# A minibinder and its footing on a CpXC domain

A histidine stood on a short helix of our target, its ring able both to lie against greasy side chains and to make hydrogen bonds. The target was a CpXC domain-containing protein from Acinetobacter, and the binder a 65-residue, three-helix miniprotein. Every structure here was predicted, and every change in binding was computed rather than measured.

Here is the target: MTYSYQWFSAPKEISIVCPVCQKEALFQFASVFHVEKKQDRIFFETHPAFETTTVYDSYTYTHKFCVIFYPALNSNPELKNFLECHKGLDNSVSHLIKDKGVVFCPSCLLKRKHILNWPQEAYYCIDYKGQLLWAFHRPAFVSIYDYIQAKIRDRHVAGHFIYLLHIPSHFLTQHARAEVSKKMRRLLLRV

And here is the starting binder: GQEEEFREIFREFMEMLRENKSKMTEEEFREEFFAFLMFIALMMPEIYKKFLKEMYREFEEVLNE

The predicted pose of the binder on its target:
Amino acid sequence: MTYSYQWFSAPKEISIVCPVCQKEALFQFASVFHVEKKQDRIFFETHPAFETTTVYDSYTYTHKFCVIFYPALNSNPELKNFLECHKGLDNSVSHLIKDKGVVFCPSCLLKRKHILNWPQEAYYCIDYKGQLLWAFHRPAFVSIYDYIQAKIRDRHVAGHFIYLLHIPSHFLTQHARAEVSKKMRRLLLRV
Amino acid sequence: GQEEEFREIFREFMEMLRENKSKMTEEEFREEFFAFLMFIALMMPEIYKKFLKEMYREFEEVLNE
Repeated sequence: MTYSYQWFSAPKEISIVCPVCQKEALFQFASVFHVEKKQDRIFFETHPAFETTTVYDSYTYTHKFCVIFYPALNSNPELKNFLECHKGLDNSVSHLIKDKGVVFCPSCLLKRKHILNWPQEAYYCIDYKGQLLWAFHRPAFVSIYDYIQAKIRDRHVAGHFIYLLHIPSHFLTQHARAEVSKKMRRLLLRV
Repeated sequence: GQEEEFREIFREFMEMLRENKSKMTEEEFREEFFAFLMFIALMMPEIYKKFLKEMYREFEEVLNE
């Protein structure tokens, strides 16, 4: 796969350690909406497909009524269409509720609501001299690995730069290269 | 440190928004920004707390240009 010079949104799915079997699992974020109209709140509070909560938004100094929907657990097309067409919903609050989603483990078939403990649950994670290097998913981890291995390190080539900007220099020294690469390679070769 | 890395990330993101503003609806433009906020909240939680208001302020300036 070629990463072009092209921006991308935050990941919709990330790789975590399965809470049951410890193998690679996928975490899919819930959809989070703000509901402006009070009349709509009753519908969401009483419908079994939705969770509701109120969060404080420190930018506006107000409390926002939020609806949480788990598309990984509910594929009802009528509900999806309702959410897409409802003009009183917006996603301005998704960054305020970043830990709710669904874990799916293809190894043990676990599938349930899950509260993310990030980055502690990252599957693609190594320890080097007491500091953790982690990635959201395999493609990001591969990008970091290739960057660390490269003779000429250029973070802007092929649109990989967003994954590379958070790499502490602790992992990038010539002294670190061999051991960090070895630990990353071990994780990439795990079946 | 991490603040310098954030400022580089944020500058690149805002340049991308400016370059693509004419190709996006206002809804799409806002969706990209909220996705970016979620990315920073996950990747750099202390930066997210410290710079949230600055990120909103700069975004609103670009949106209203």

That histidine was H95, and around it gathered the binder's L37 and M38, from the second helix, and Y48 and Y56, from the third. The second helix also ran past target F29, W118 and F136, while the first lay along target W7, F161 and L165. A script chose the mutations, applying them each time to the best design so far.

## The second helix and its flanks

Trial 1 was L42→Y. Carrying it, the binder was predicted to be far weaker than the starting design. The leucine, on the second helix, had nestled among target F29, K98, W118 and F136; with tyrosine, the binder could not be placed reliably. The pocket probably had little room for a large ring with a polar tip. Leucine stayed.

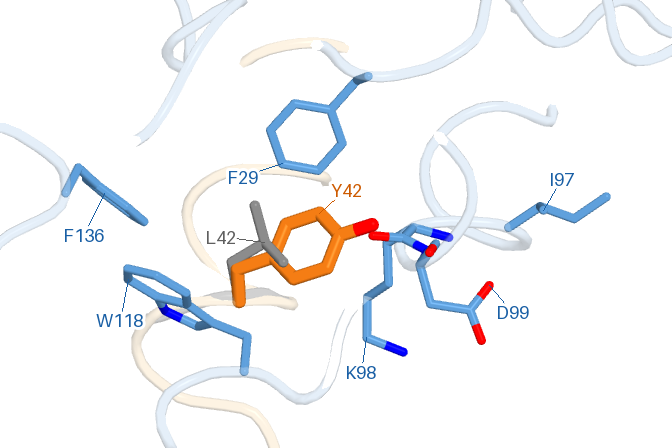
L42→Y, laid onto the earlier pose near target F29, K98, W118 and F136, with the old side chain gray, the new one orange and target residues blue. In every panel, a dashed line is a polar contact in that particular model; the text counts only contacts that most of the models share.

Trial 2 paired E12→I with A35→S. If both were made, the prediction ran, the binder would hold the target better. On the first helix, glutamate had rested against target F161, whereas isoleucine met target F8, plausibly a better match for such aromatic surroundings. On the second, alanine had only grazed target S9 and A10, while serine leaned on S9 and hydrogen-bonded to the backbone of A10. Either could have helped, and both were carried forward.

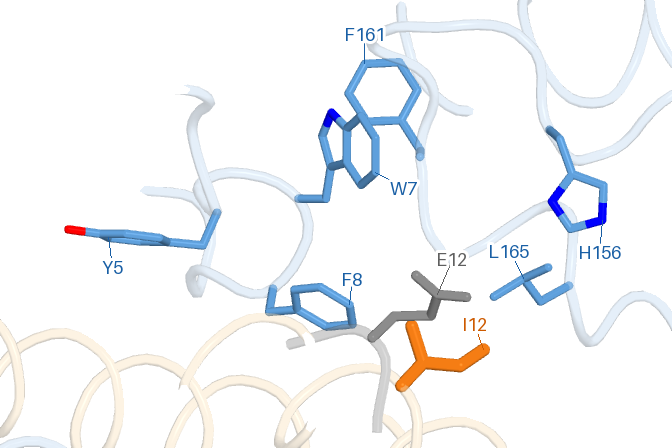
E12→I beside target W7, F8, F161 and L165.

Trial 3 combined F13→A and F34→K. This variant's affinity was estimated to be far lower than that of the best design so far, and it was dropped. Binder F13, on the first helix, had lain against target F8, and binder F34 against target N91 and S92. No trustworthy complex emerged without them. Lost aromatic packing was a likely cause, though the blame could not be divided.

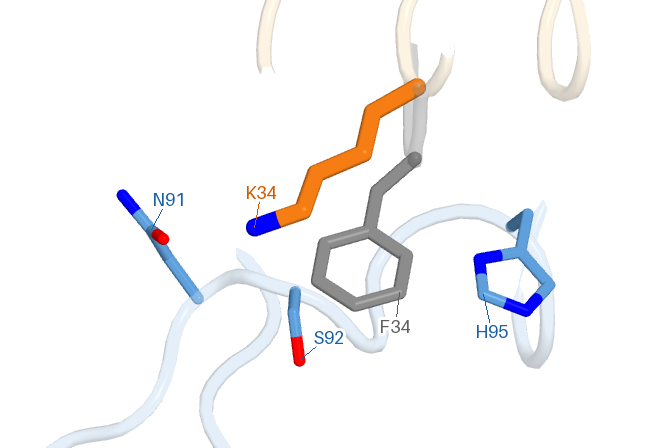
F34→K beside target N91, S92 and H95.

Following S35→N and Y48→V in trial 4, the target was expected to be bound much less well. Asparagine gave up the serine's hydrogen bond to target A10. Valine, short and without a hydroxyl, kept none of the tyrosine's hydrogen bonding to target H95, and binder M38 and Y56 lost their hold on that histidine too. The damage may have come from either site, and neither mutation was kept.

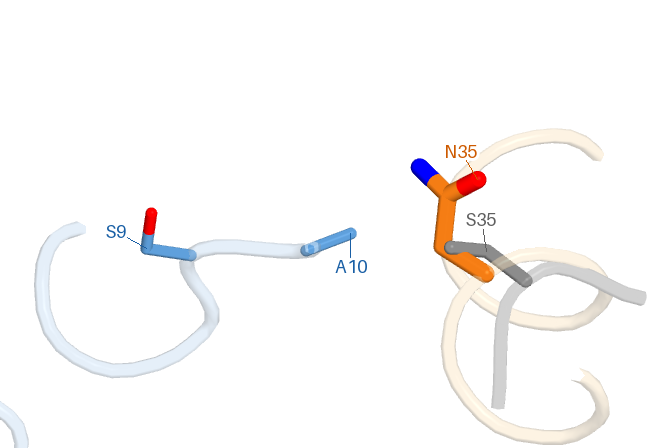
S35→N beside target S9 and A10.

Trial 5 was E31→N. Benchmarked against the best design so far, it ranked about equally for predicted binding. Both side chains, early in the second helix, merely brushed target N91, which suggested that the charge mattered little there. Glutamate remained.

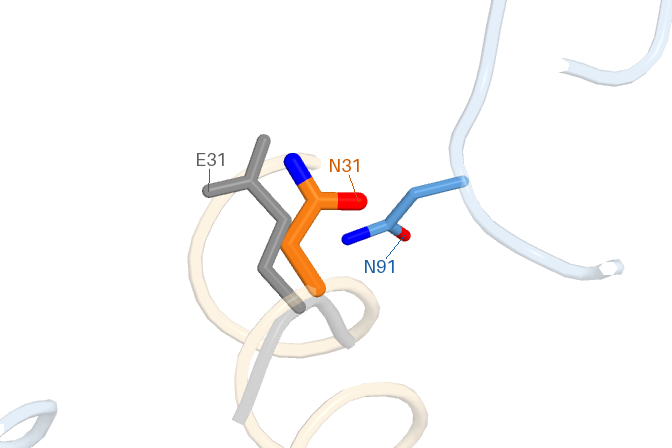
E31→N beside target N91.

## The third helix and the pocket by target W118

Trial 6 brought Y48→Q and Y56→E to the third helix. Set against the best design so far, the computed affinity came out far behind. Both tyrosines had hydrogen-bonded to target H95, and binder Y56 had also rested on target Y59. The variant found no convincing placement, so polarity alone apparently could not replace the reach and packing of the rings. The tyrosines stayed.

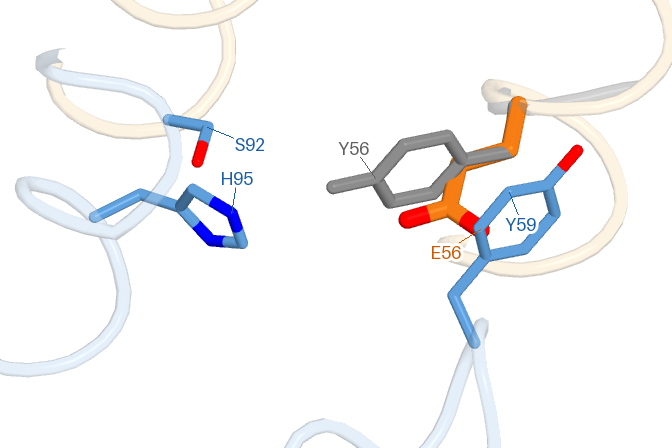
Y56→E, laid onto the earlier pose near target Y59, S92 and H95.

Carrying L42→H, the binder of trial 7 was modelled as much weaker, and was set aside. As with tyrosine, the leucine's fit among target F29, K98, W118 and F136 gave way to an uncertain complex. Both replacements were flat rings bearing polar atoms, in a pocket that seemed to prefer a branched hydrocarbon.

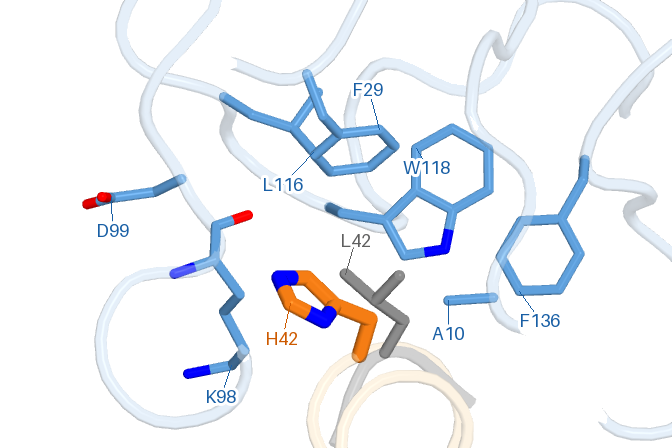
L42→H, laid onto the earlier pose near target F29, K98, W118 and F136.

Trial 8 made K53→E, and the forecast was that the binder would bind about equally well. The lysine, on the third helix, had hydrogen-bonded to target Y61; glutamate only skimmed target S58 and Y61. That bond looked dispensable, but with nothing gained, lysine was retained.

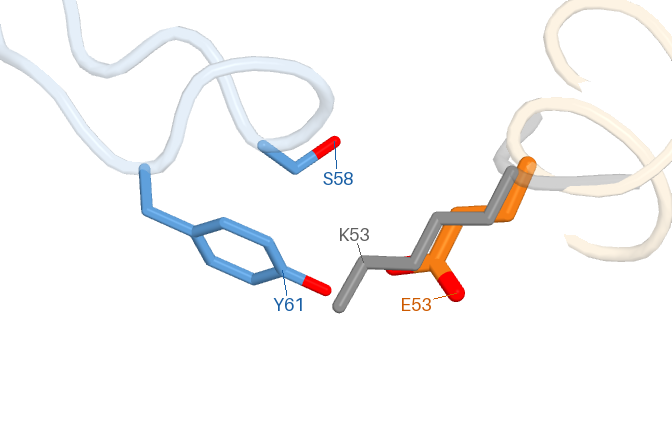
K53→E beside target S58 and Y61.

In trial 9, the M43→V variant's affinity was estimated to be close to that of the best design so far. Methionine, late in the second helix, had touched target F136. Valine kept that contact and added target H166, while some packing slipped elsewhere. A smaller hydrophobic residue seemed adequate, though it was not adopted.

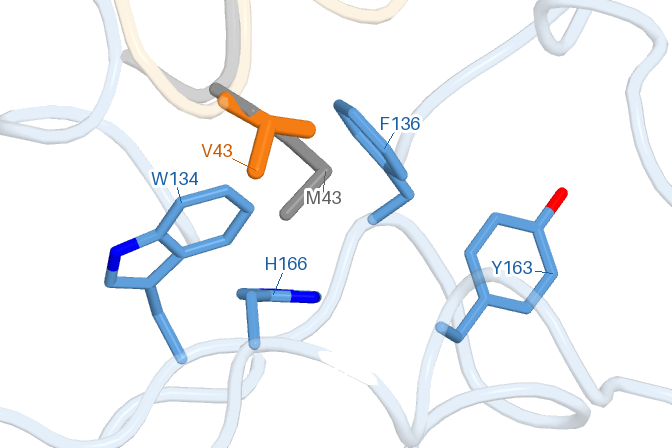
M43→V beside target W134, F136, Y163 and H166.

After M38→N and L42→E in trial 10, the target was predicted to be held far more weakly. Binder M38 had stretched across target A10, F29, S94, H95 and K98, next to the leucine's pocket. The variant had no dependable binding position and was discarded. Burying an amide and a carboxylate means stripping away their water, a likely cost here, although the mutations were not tested apart.

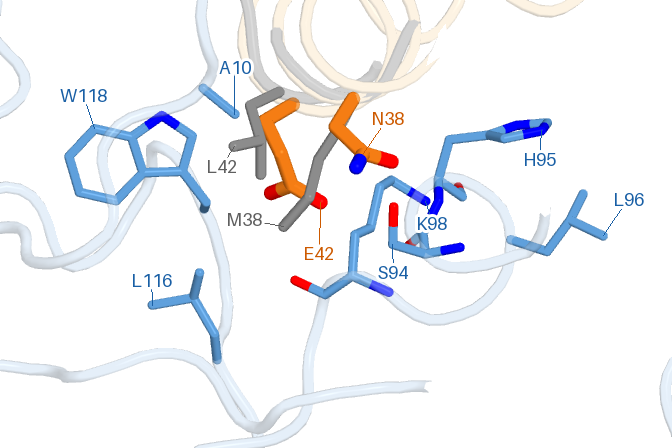
M38→N and L42→E, laid onto the earlier pose near target A10, H95, K98 and W118.

## The rim and the approaches to target H95

Trial 11 was E27→K, which ranked above the best design so far for computed binding. Glutamate, near the start of the second helix, had lacked a lasting partner on the target. Lysine reached a target loop and hydrogen-bonded to the backbone of L89, while binder E31 settled against target N91. A long side chain able to donate to a backbone carbonyl plausibly suited this edge. The mutation was carried forward.

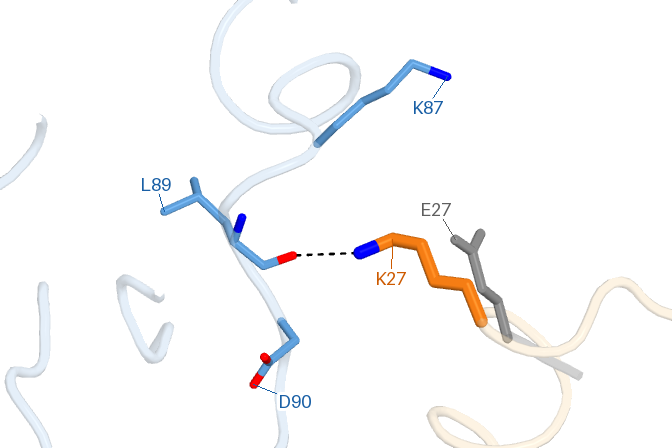
E27→K beside target K87, L89 and D90.

Trial 12 joined L52→A and E60→G, and the predicted affinity fell far behind. These third-helix residues had only grazed target H95 and Y59, respectively. Alanine now touched Y59, glycine made no lasting contact, and binder Y48 lost its grip on H95. Perhaps trimming the leucine or introducing a flexible glycine unsettled the helix. Neither was kept.

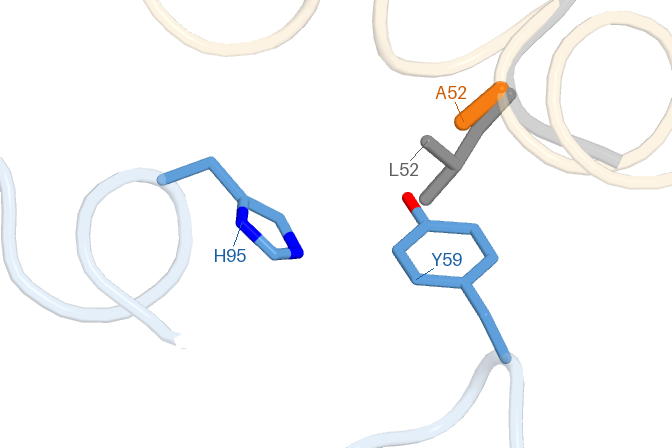
L52→A beside target Y59 and H95.

Carrying E5→Y and F39→M in trial 13, the binder was predicted to be little different from the best design so far. On the first helix, tyrosine lay against target R155 and L165, where glutamate had hardly engaged. On the second, methionine kept the phenylalanine's contacts with target F8, S9, A10 and I162 but missed F136. The mutations may have been neutral or may have cancelled, and they went no further.

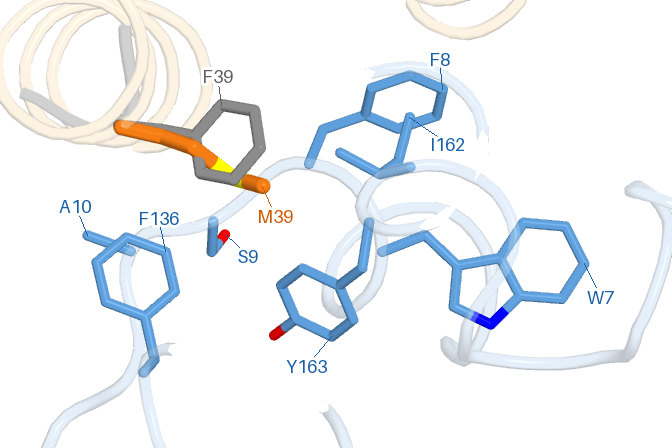
F39→M beside target F8, A10, F136 and I162.

If L17→V and L37→T were made, as in trial 14, the binder was expected to bind far worse. Valine gave the first helix a contact with target W7 that leucine had lacked. Threonine, however, scarcely reached target H95, against which binder L37 had packed, and neighbouring M38 came away from target S94 and H95. Poorer packing there was one possible cause; another was that beta-branched residues sit less comfortably in helices. Both leucines stayed.

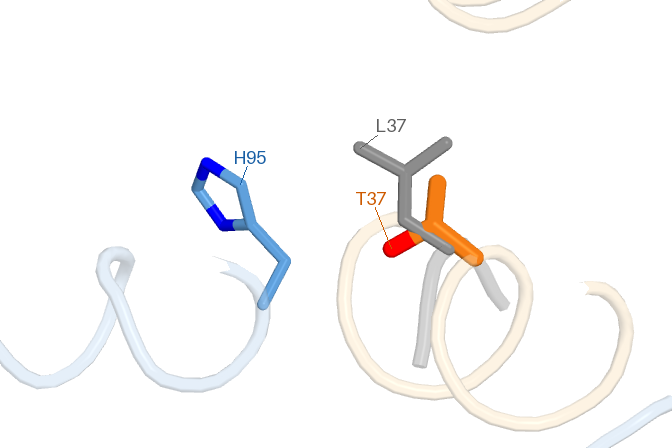
L37→T beside target H95.

## The surface along target Y5 and F8

Trial 15 paired E31→Y with F39→R. The affinity was estimated to be far below that of the best design so far. Binder E31 had touched target N91, and binder F39 had filled a largely hydrophobic space among target F8, S9, A10, F136 and I162. The variant could not be positioned with confidence and was dropped. A buried arginine was a reasonable suspect, though the tyrosine could have contributed.

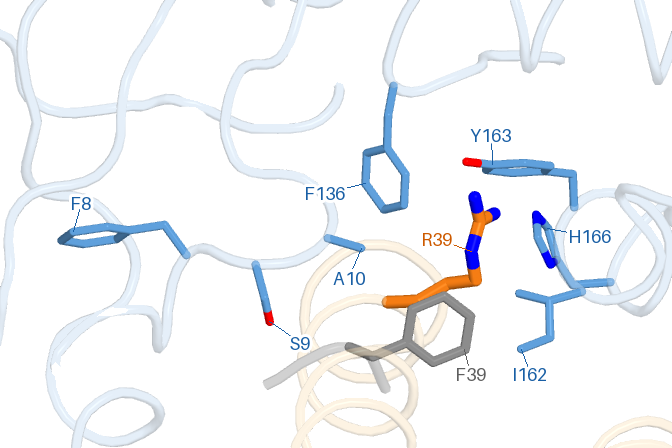
F39→R beside target F8, A10, F136 and I162.

Following I12→M and F39→L in trial 16, the target was predicted to be bound better. Methionine preserved the isoleucine's contacts with target F8 and F161 and extended to target Y3. Leucine held on to target F8, S9, A10 and F136, though not I162, and binder S35 regained its hydrogen bond to the A10 backbone. A longer chain at one site and a smaller one at the other may have eased the fit. Both were carried forward, their separate shares unknown.

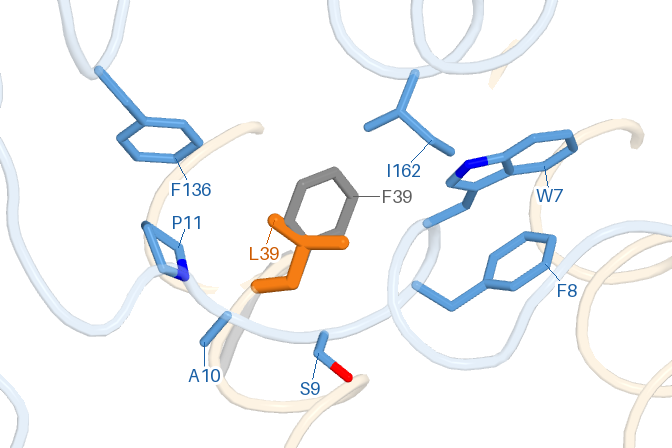
F39→L beside target F8, S9, A10 and F136.

Trial 17 combined E31→N and L39→R. Benchmarked against the best design so far, it ranked far lower for predicted binding and was not kept. Glutamate had rested on target N91, and leucine between target F8 and F136; no reliable complex formed with their replacements. Since E31→N alone had made little difference in an earlier design, suspicion again fell on a charge in a greasy site.

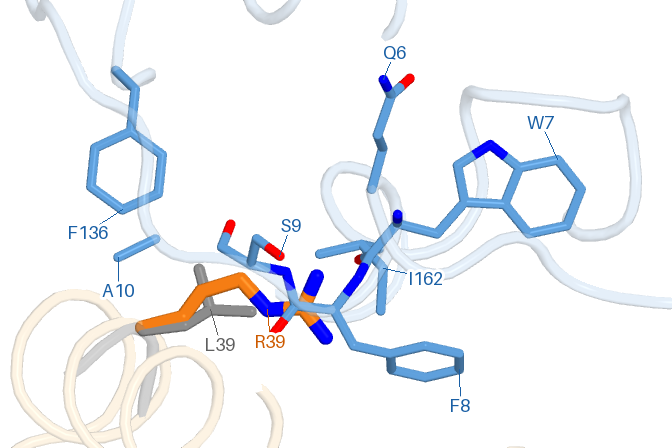
L39→R, laid onto the earlier pose near target F8, A10, F136 and I162.

Trial 18 made N20→L and E60→V, and the computed affinity came out about even. Leucine, on the first helix, lost the asparagine's contact with target Y5, while valine, like glutamate, only brushed target Y59. Both positions appeared peripheral, and neither mutation was adopted.

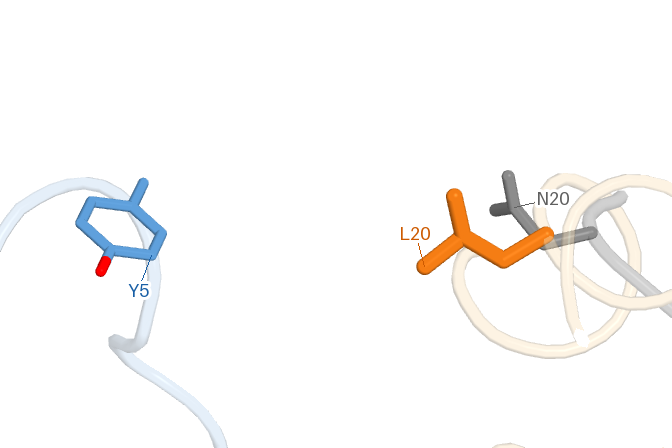
N20→L beside target Y5.

## The whole interface

The best design overall came from trial 16: GQEEEFREIFRMFMEMLRENKSKMTEKEFREEFFSFLMLIALMMPEIYKKFLKEMYREFEEVLNE

It differed from the start by E12→M, E27→K, A35→S and F39→L, and was predicted to bind far better, through a confidently modelled interface.

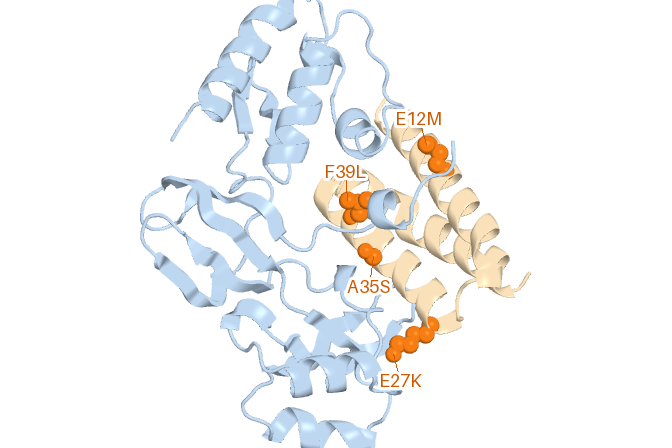
The whole final complex, with the target pale blue, the binder pale orange and side chains that differ from the start as orange spheres.

So what did this target want? The predictions favored a hydrophobic second helix, with leucine at binder position 42 facing target F29, W118 and F136, and leucine or a similar nonpolar residue at 39. Around target H95, they favored keeping binder L37, M38, Y48 and Y56, although that evidence came from paired mutations, as did the case for binder F13 and F34. The higher-ranked designs also carried a hydrophobic residue at 12 against target F8, a small hydrogen-bonding serine at 35, and lysine at 27, whose bond to target L89 was not evident in the final complex.

Binder positions 20, 31, 43 and 53 each tolerated a substitution. What the predictions argued against was a polar ring at 42, a charge at 39 or 42, and changes that loosened the binder's hold on target H95.